Our target is elongation factor 1-beta from the TACK group, possibly a single domain of it.

The target sequence: MGKIGMVFRAILDGERKAIDIVKELKEKLGGLEVEVADYREEPIGFGVSQLMIFLVGPDNEDVSDRVEQILGETKGISSFELDRISRI

Our starting minibinder, 82 residues long: NEEEEKISLEEFKRDAKIFARYAIGRFSERLIRNIFELFYKIYKKRLKSPKAKKELKEIALKFLKEVMEEKREYEKKRRKLQ

Predicted structure:
Amino acid sequence: MGKIGMVFRAILDGERKAIDIVKELKEKLGGLEVEVADYREEPIGFGVSQLMIFLVGPDNEDVSDRVEQILGETKGISSFELDRISRI
Amino acid sequence: NEEEEKISLEEFKRDAKIFARYAIGRFSERLIRNIFELFYKIYKKRLKSPKAKKELKEIALKFLKEVMEEKREYEKKRRKLQ
């Protein structure tokens, strides 16, 4: 019934292209009914960049916890934090 | 050589200051720390001499401390204006 939008701010270490990271995320998150609705990359220096990731998925805490676990396991993502969450 | 490593250390200082101005109003303390660790690792790979690497570490720790202090002061001022 309800869905939530989540915006994550990820810091990329430059070892992988954002496109490749997002492709991997789409594959892993698809099994949770979580869509990568959009993403934006902004360079911040030294081959390091910020990747804003816009997700839409079920309003389910177990799914949200799994999303964060997947982000934390993704090579090329040095760190991340939830920037914004909203019901839609 | 020693002159090239000295130039790299000055570039790190300059880039750290630029990043700090960008980051204080934008990133959390946790992200700022993590990004500084990345910058430090990148510059460390460019240095060969142990002396230069030790100097980079001292500079990085000093700048991180200063940036965190500035971040905390920024947040304190922001709360007062609210």
């Amino acid at each position: 019934m309800g869905k939530i939008g989540m915006v994550f701010r990820a810091i990329l270490d430059g070892e992988r292209k954002a496109i490749d990271i997002v492709k991997e995320l789409k594959e892993k998150l698809g099994g949770l009914e979580v869509e990568v609705a959009d993403y934006r990359e902004e360079p911040i220096g030294f081959g390091v960049s910020q990747l804003m990731i816009f997700l839409v998925g079920p309003d389910n805490e177990d799914v949200s916890d799994r999303v964060e676990q997947i982000l934390g396991e993704t090579k090329g993502i040095s760190s991340f934090e939830l920037d914004r969450i909203s019901r839609i | 050589n020693e002159e090239e490593e000295k130039i790299s250390l000055e570039e790190f200082k300059r880039d750290a200051k630029i990043f700090a101005r960008y980051a204080i109003g934008r990133f959390s303390e946790r992200l700022i720390r993590n990004i500084f660790e990345l910058f430090y690792k990148i510059y460390k790979k460019r240095l060969k001499s142990p002396k230069a690497k030790k100097e980079l570490k001292e500079i990085a720790l000093k700048f991180l401390k200063e940036v965190m202090e500035e971040k905390r002061e920024y947040e304190k001022k922001r709360r007062k204006l609210q």

All structures and binding effects here are computed estimates that only experiments could confirm.

We begin with binder phenylalanine 39 to leucine, in helix 2, where the ring rests against the target's Phe46 and Val48. Swapped into the starting design, this mutation makes no real difference to predicted binding. Leucine keeps Phe46 and loses Val48, while nearby contacts reshuffle, perhaps compensating. The starting design remains our template, the best so far, on which we build.

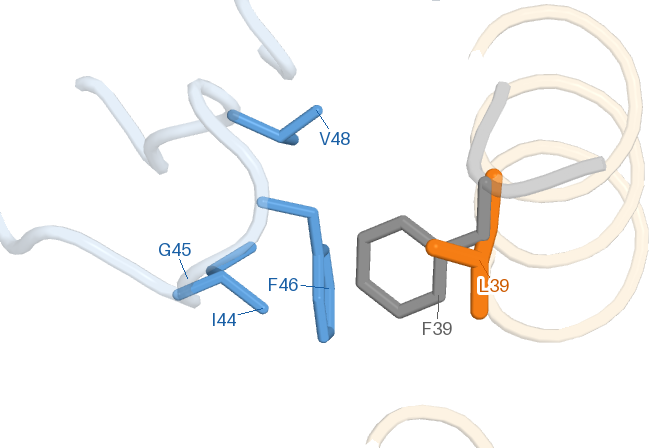
Phenylalanine 39 to leucine near target Phe46 and Val48, with the old side chain gray, the new one orange and target residues blue. The close-ups each come from a single predicted structure, whose polar contacts are dashed; the description keeps to bonds found in a majority of the models.

One turn along, binder Tyr43 also touches target Phe46. If we changed tyrosine 43 to valine, binding would probably be greatly improved, so this mutant becomes the template. Valine touches the same residue, and the contacts alone don't explain the gain. Possibly a compact side chain fits more comfortably beside that ring.

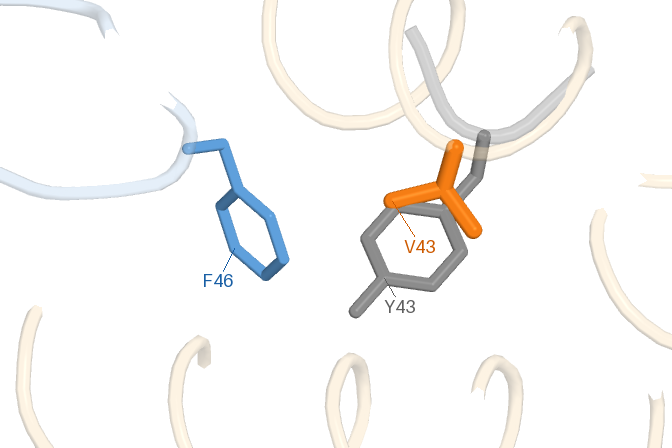
Tyrosine 43 to valine, beside target Phe46.

Now take phenylalanine 27 to tyrosine, in the binder's loop, which lies against target Arg9 and Gln50. This leaves predicted binding about as it is. Tyrosine keeps both contacts and adds a hydrogen bond to Gln50, which may only repay the cost of taking those groups out of water. We keep phenylalanine.

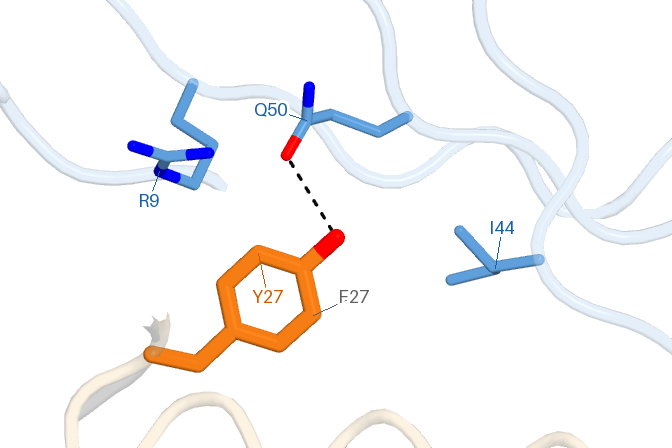
Phenylalanine 27 to tyrosine, near target Arg9, Ile44 and Gln50.

Next we pair arginine 30 to tyrosine with arginine 46 to tryptophan. Binder Arg30 hydrogen-bonds to the backbone of target Phe80 and forms a salt bridge with Glu81; binder Arg46 just grazes target Phe46. Put into the template, these mutations severely impair predicted binding, and we drop them. The mutant has no reliable docked arrangement. Losing arginine's charge beside Glu81 is a plausible cause, though the bulky tryptophan could contribute.

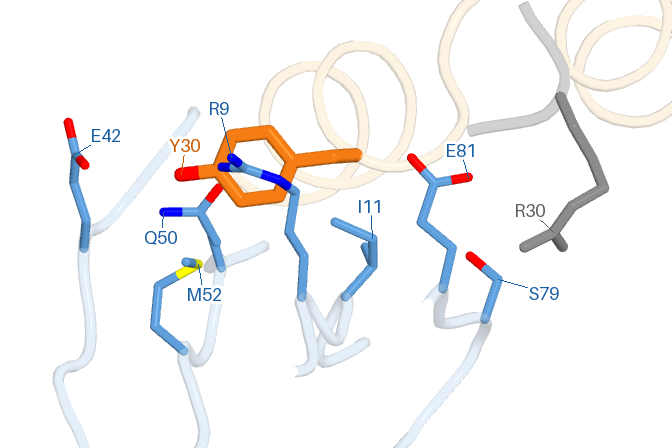
Arginine 30 to tyrosine, overlaid on the template's pose, with target residues including Ser79 and Glu81.

Over in binder helix 3, we try glutamate 58 to arginine and leucine 81 to lysine. Neither original residue has a lasting contact with the target. With both mutations made, binding would probably be unaffected. The new side chains find no steady partner either, presumably being too distant, and the template stands.

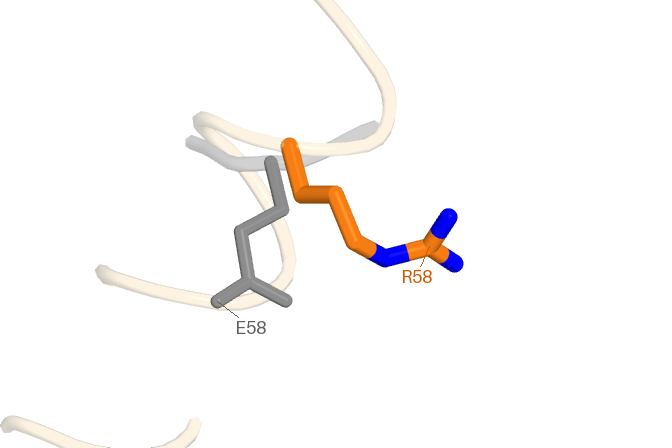
Glutamate 58 to arginine, with no target residue close enough to draw.

In the same helix comes lysine 77 to glutamate, again at a position without a steady target partner. Reversing this charge leaves modelled binding essentially unchanged. Glutamate also stays clear of the target, which likely explains the indifference, and we don't carry it forward.

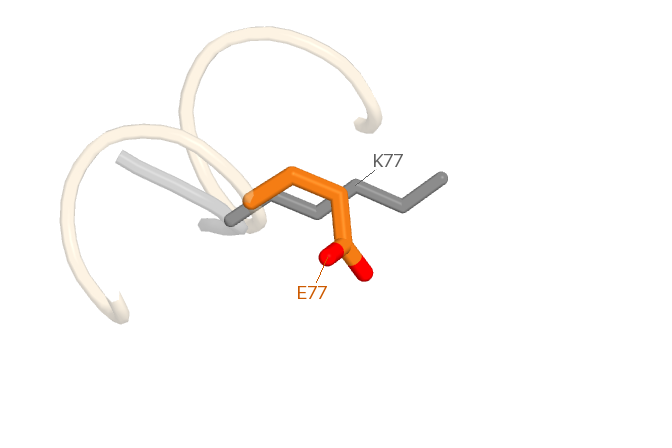
Lysine 77 to glutamate, with no target residue within drawing range.

Now consider tyrosine 22 to phenylalanine with isoleucine 35 to valine. Binder Tyr22, in helix 1, touches target Glu42 and Ile44 and hydrogen-bonds to that glutamate; binder Ile35, in helix 2, meets target Ile11 and Ile44. Swapped in together, they boost predicted binding and give us a new template.

Phe22 gives up the hydrogen bond and sits against target Ile44 and Gln50, while Val35 keeps both partners. In the binder's loop, Phe27 now reaches target Ile11, and Ser28 adds a backbone hydrogen bond to target Glu81. Trimming these side chains may let the loop settle closer, but we can't credit either mutation alone.

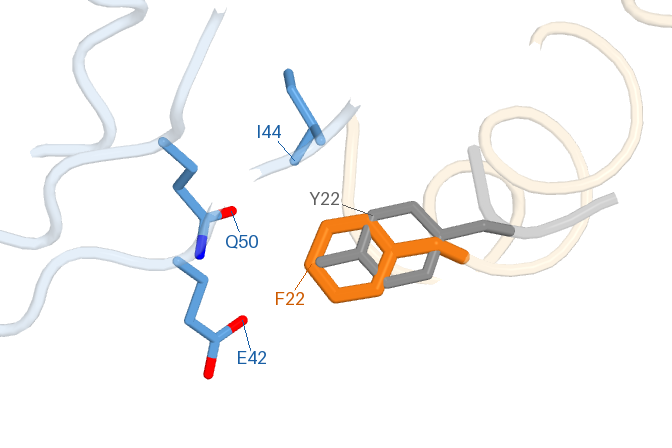
Tyrosine 22 to phenylalanine, near target Glu42, Ile44 and Gln50.

Our next mutant combines phenylalanine 19 to tryptophan and leucine 38 to arginine. Binder Phe19, in helix 1, touches target Ile44, and binder Leu38, in helix 2, touches target Asp13 and Val48. With these mutations, binding would probably be badly compromised, so we keep neither. Both positions retain their partners, and arginine even hydrogen-bonds to Asp13's backbone. But binder Phe22 loses target Ile44 and Gln50, and binder Leu31 loses target Ser79. The larger side chains may be prying the neighboring surfaces apart.

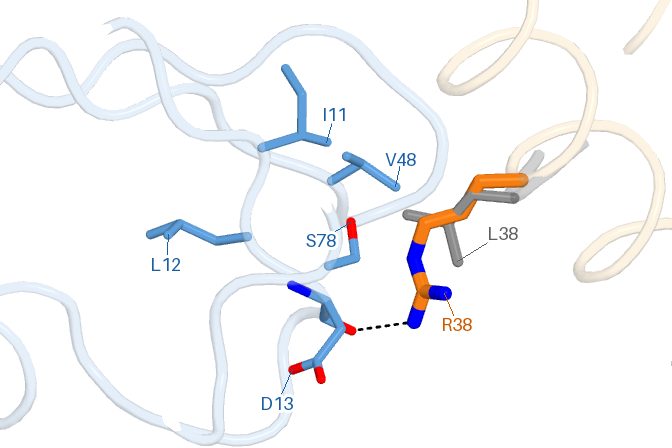
Leucine 38 to arginine, near target Asp13, Val48 and Ser78.

Here are three together: phenylalanine 22 to arginine, arginine 26 to glutamate and phenylalanine 39 to threonine. Binder Phe22 meets target Ile44 and Gln50, the loop's Arg26 makes a backbone hydrogen bond to target Arg9, and Phe39 covers target Ile44, Gly45, Phe46 and Val48. The combination weakens predicted binding and is set aside.

Salt bridges do form, from Arg22 to target Glu42 and from Glu26 to target Arg9. However, Arg22 also sits near that positive Arg9, Thr39 holds only Val48, and binder Ile42 loses target Phe46. Repulsion and lost nonpolar contact probably outweigh the new bridges.

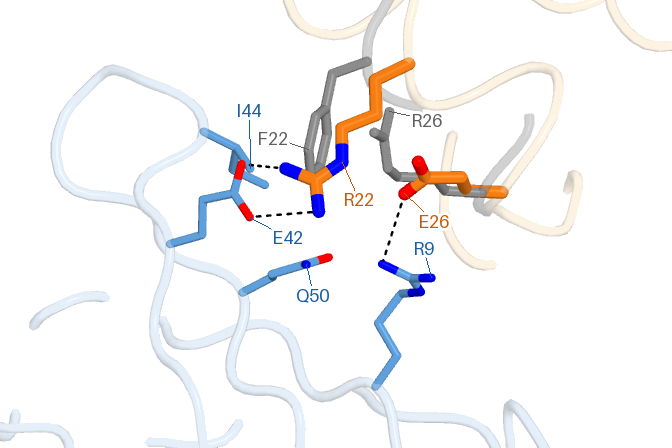
Phenylalanine 22 to arginine and arginine 26 to glutamate, near target Arg9, Glu42, Ile44 and Gln50.

We revisit two of those rings with phenylalanine 22 to leucine and phenylalanine 39 to leucine, adding phenylalanine 12 to tryptophan where binder helix 1 touches target Phe46. Introduced into the template, these impair predicted binding and are discarded. Trp12 keeps its partner, but Leu22 has no steady contact, Leu39 loses target Gly45, and binder Ile42 slips off target Phe46. Since leucine at 39 was tolerated on an earlier template, I suspect position 22, though this mutant can't isolate it.

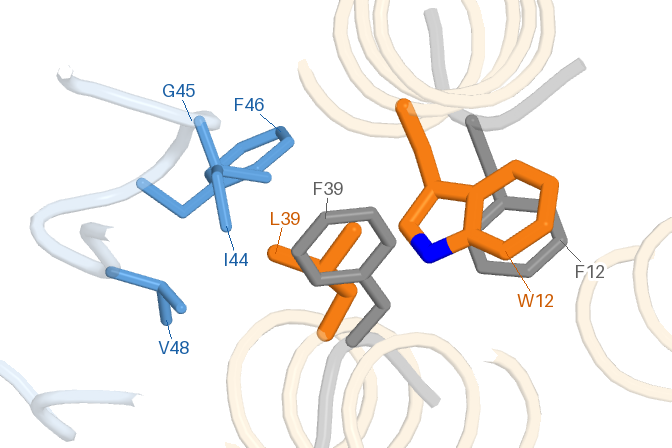
Phenylalanine 39 to leucine and phenylalanine 12 to tryptophan, near target Ile44, Gly45, Phe46 and Val48.

What about leucine 38 to tyrosine alone, at the binder position facing target Asp13 and Val48? If we made it, binding would probably suffer greatly, so leucine stays. Tyrosine keeps Asp13 but trades Val48 for target Ser78. Helix 1 contacts shift around target Gly45 and Phe46, while binder Leu31 and Asn34 lose target Phe80 and Ser79, respectively. As with arginine, the side chain seems too large for this spot.

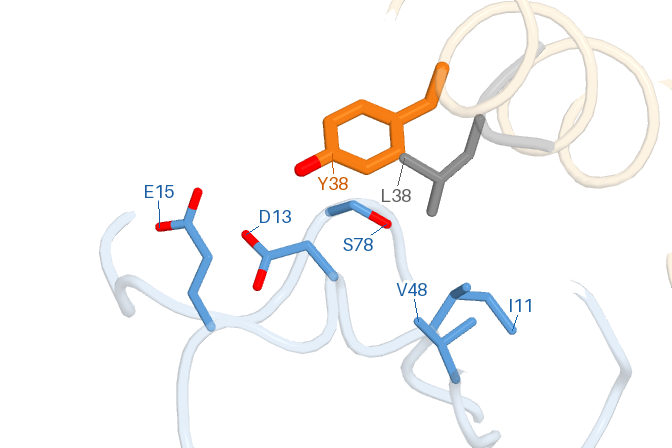
Leucine 38 to tyrosine, near target Asp13, Val48 and Ser78.

Back in the binder's loop, we try phenylalanine 27 to aspartate with serine 28 to leucine. The ring contacts target Arg9, Ile11 and Gln50, and the serine hydrogen-bonds to target Glu81 through both backbone and side chain. This pair sharply weakens predicted binding, and the template stays. No dependable complex emerges, plausibly because the ring's packing and the serine's hydroxyl disappear together.

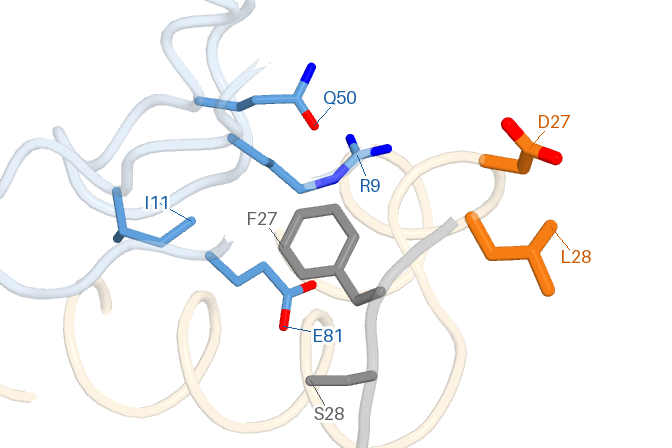
Phenylalanine 27 to aspartate and serine 28 to leucine, overlaid on the template's pose near target Arg9, Ile11, Gln50 and Glu81.

Next come serine 28 to aspartate, arginine 30 to glutamine and valine 35 to asparagine. The first two binder residues hold target Glu81, with Arg30 also bonding to target Phe80, and the valine rests on target Ile11 and Ile44. Swapped in, they drastically impair predicted binding and aren't kept. We get no trustworthy placement, and each mutation is suspect: aspartate could repel Glu81, glutamine cannot form the salt bridge, and asparagine brings a polar group to a greasy patch.

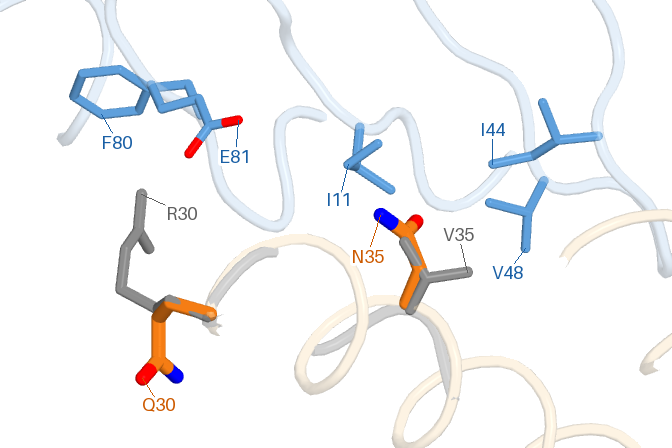
Valine 35 to asparagine and arginine 30 to glutamine, overlaid on the template's pose near target Ile11, Ile44, Phe80 and Glu81.

Within binder helix 2, take leucine 31 to tyrosine and arginine 46 to proline. The leucine nestles among target Arg9, Ile11, Ser79, Phe80 and Glu81; the arginine only brushes target Phe46. With both made, binding would probably be severely compromised, so we pass. The bound arrangement becomes uncertain. Tyrosine may overfill the leucine's space, proline may disrupt the helix, or both.

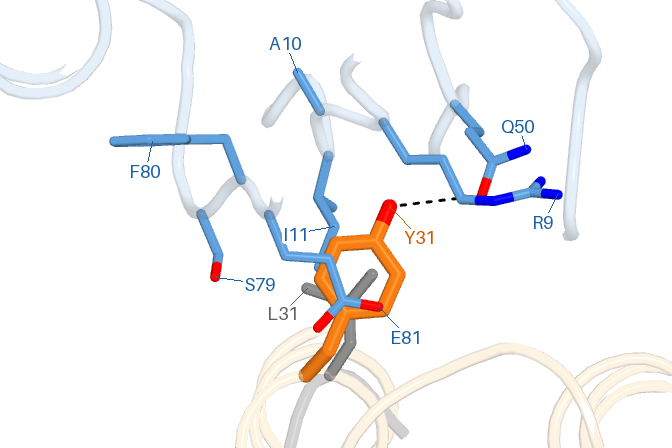
Leucine 31 to tyrosine, among target Arg9, Ile11, Ser79, Phe80 and Glu81.

Now we combine aspartate 15 to glutamate and arginine 21 to glutamate, in binder helix 1, with phenylalanine 36 to alanine, in helix 2. Only Asp15 has a steady target partner, Phe46. The trio strengthens predicted binding and becomes the template. Glu15 still touches Phe46 and the others still have no lasting contact, so the contacts neither explain the gain nor single out a mutation.

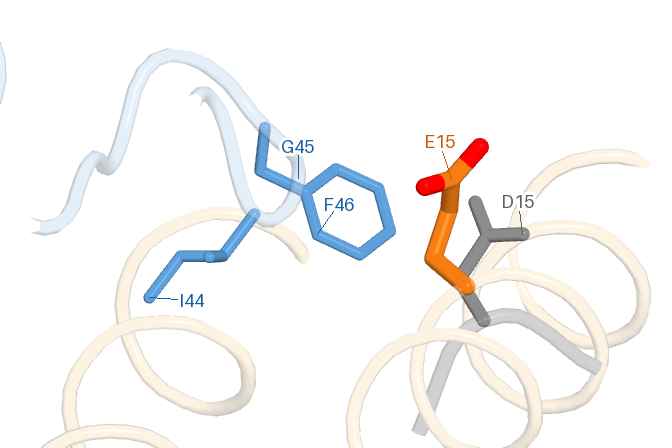
Aspartate 15 to glutamate, near target Ile44, Gly45 and Phe46.

Consider phenylalanine 27 to glutamate on its own, where the binder's loop meets target Arg9, Ile11 and Gln50. Placed in the template, it greatly impairs predicted binding, and we leave it out. No convincing docked structure remains. Glutamate might have paired with Arg9, but with tyrosine tolerated and both acidic mutants faring badly, this site appears to need the ring.

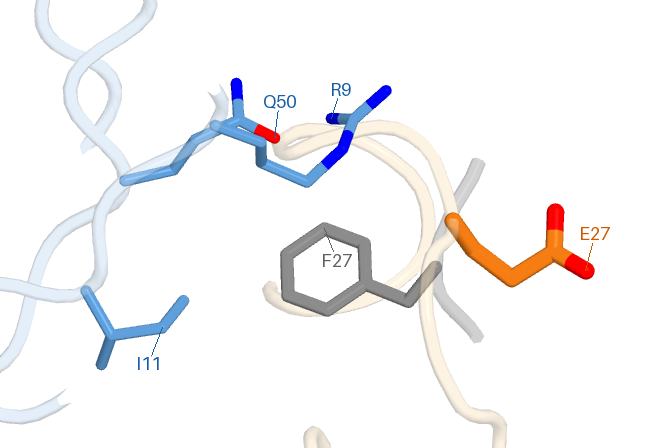
Phenylalanine 27 to glutamate, overlaid on the template's pose near target Arg9, Ile11 and Gln50.

Our best design, then, is predicted to bind far better than the start. It carries tyrosine 43 to valine, tyrosine 22 to phenylalanine, isoleucine 35 to valine, aspartate 15 to glutamate, arginine 21 to glutamate and phenylalanine 36 to alanine.

Its sequence: NEEEEKISLEEFKREAKIFAEFAIGRFSERLIRNVAELFYKIVKKRLKSPKAKKELKEIALKFLKEVMEEKREYEKKRRKLQ

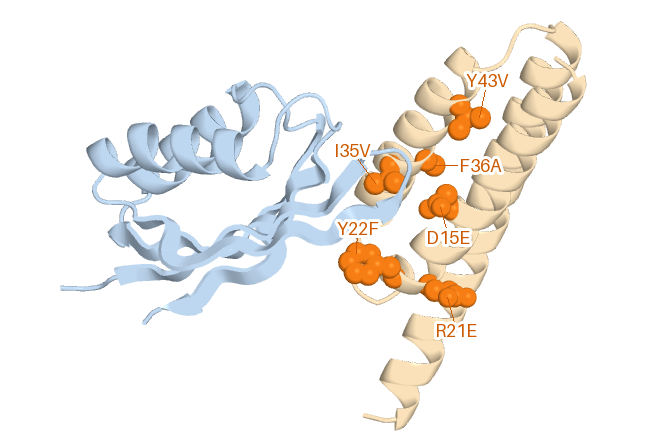
The final complex, with the target pale blue, the binder pale orange and side chains that differ from the start as orange spheres.

So what does this target want? The predictions favor nonpolar side chains that fit its strands closely. That means an aromatic ring at binder position 27, over target Arg9, Ile11 and Gln50, and probably another at 22, against target Glu42, Ile44 and Gln50. They favor modest aliphatic residues along helix 2: leucine at 31 and 38, valine at 35. Around target Phe46, they favor a hydrophobic cluster including binder Phe39, Ile42 and especially the compact Val43. On the polar side, they favor keeping binder Ser28 and Arg30 bonded to target Glu81.

They argue against acids at 27 and bulk at 38. Less certainly, because those mutations came in groups, they also argue against bulk at 31, polar residues at 35 and 39, and positive charge beside target Arg9. Throughout these models, a new hydrogen bond or salt bridge seems a poor trade for packing that already fits.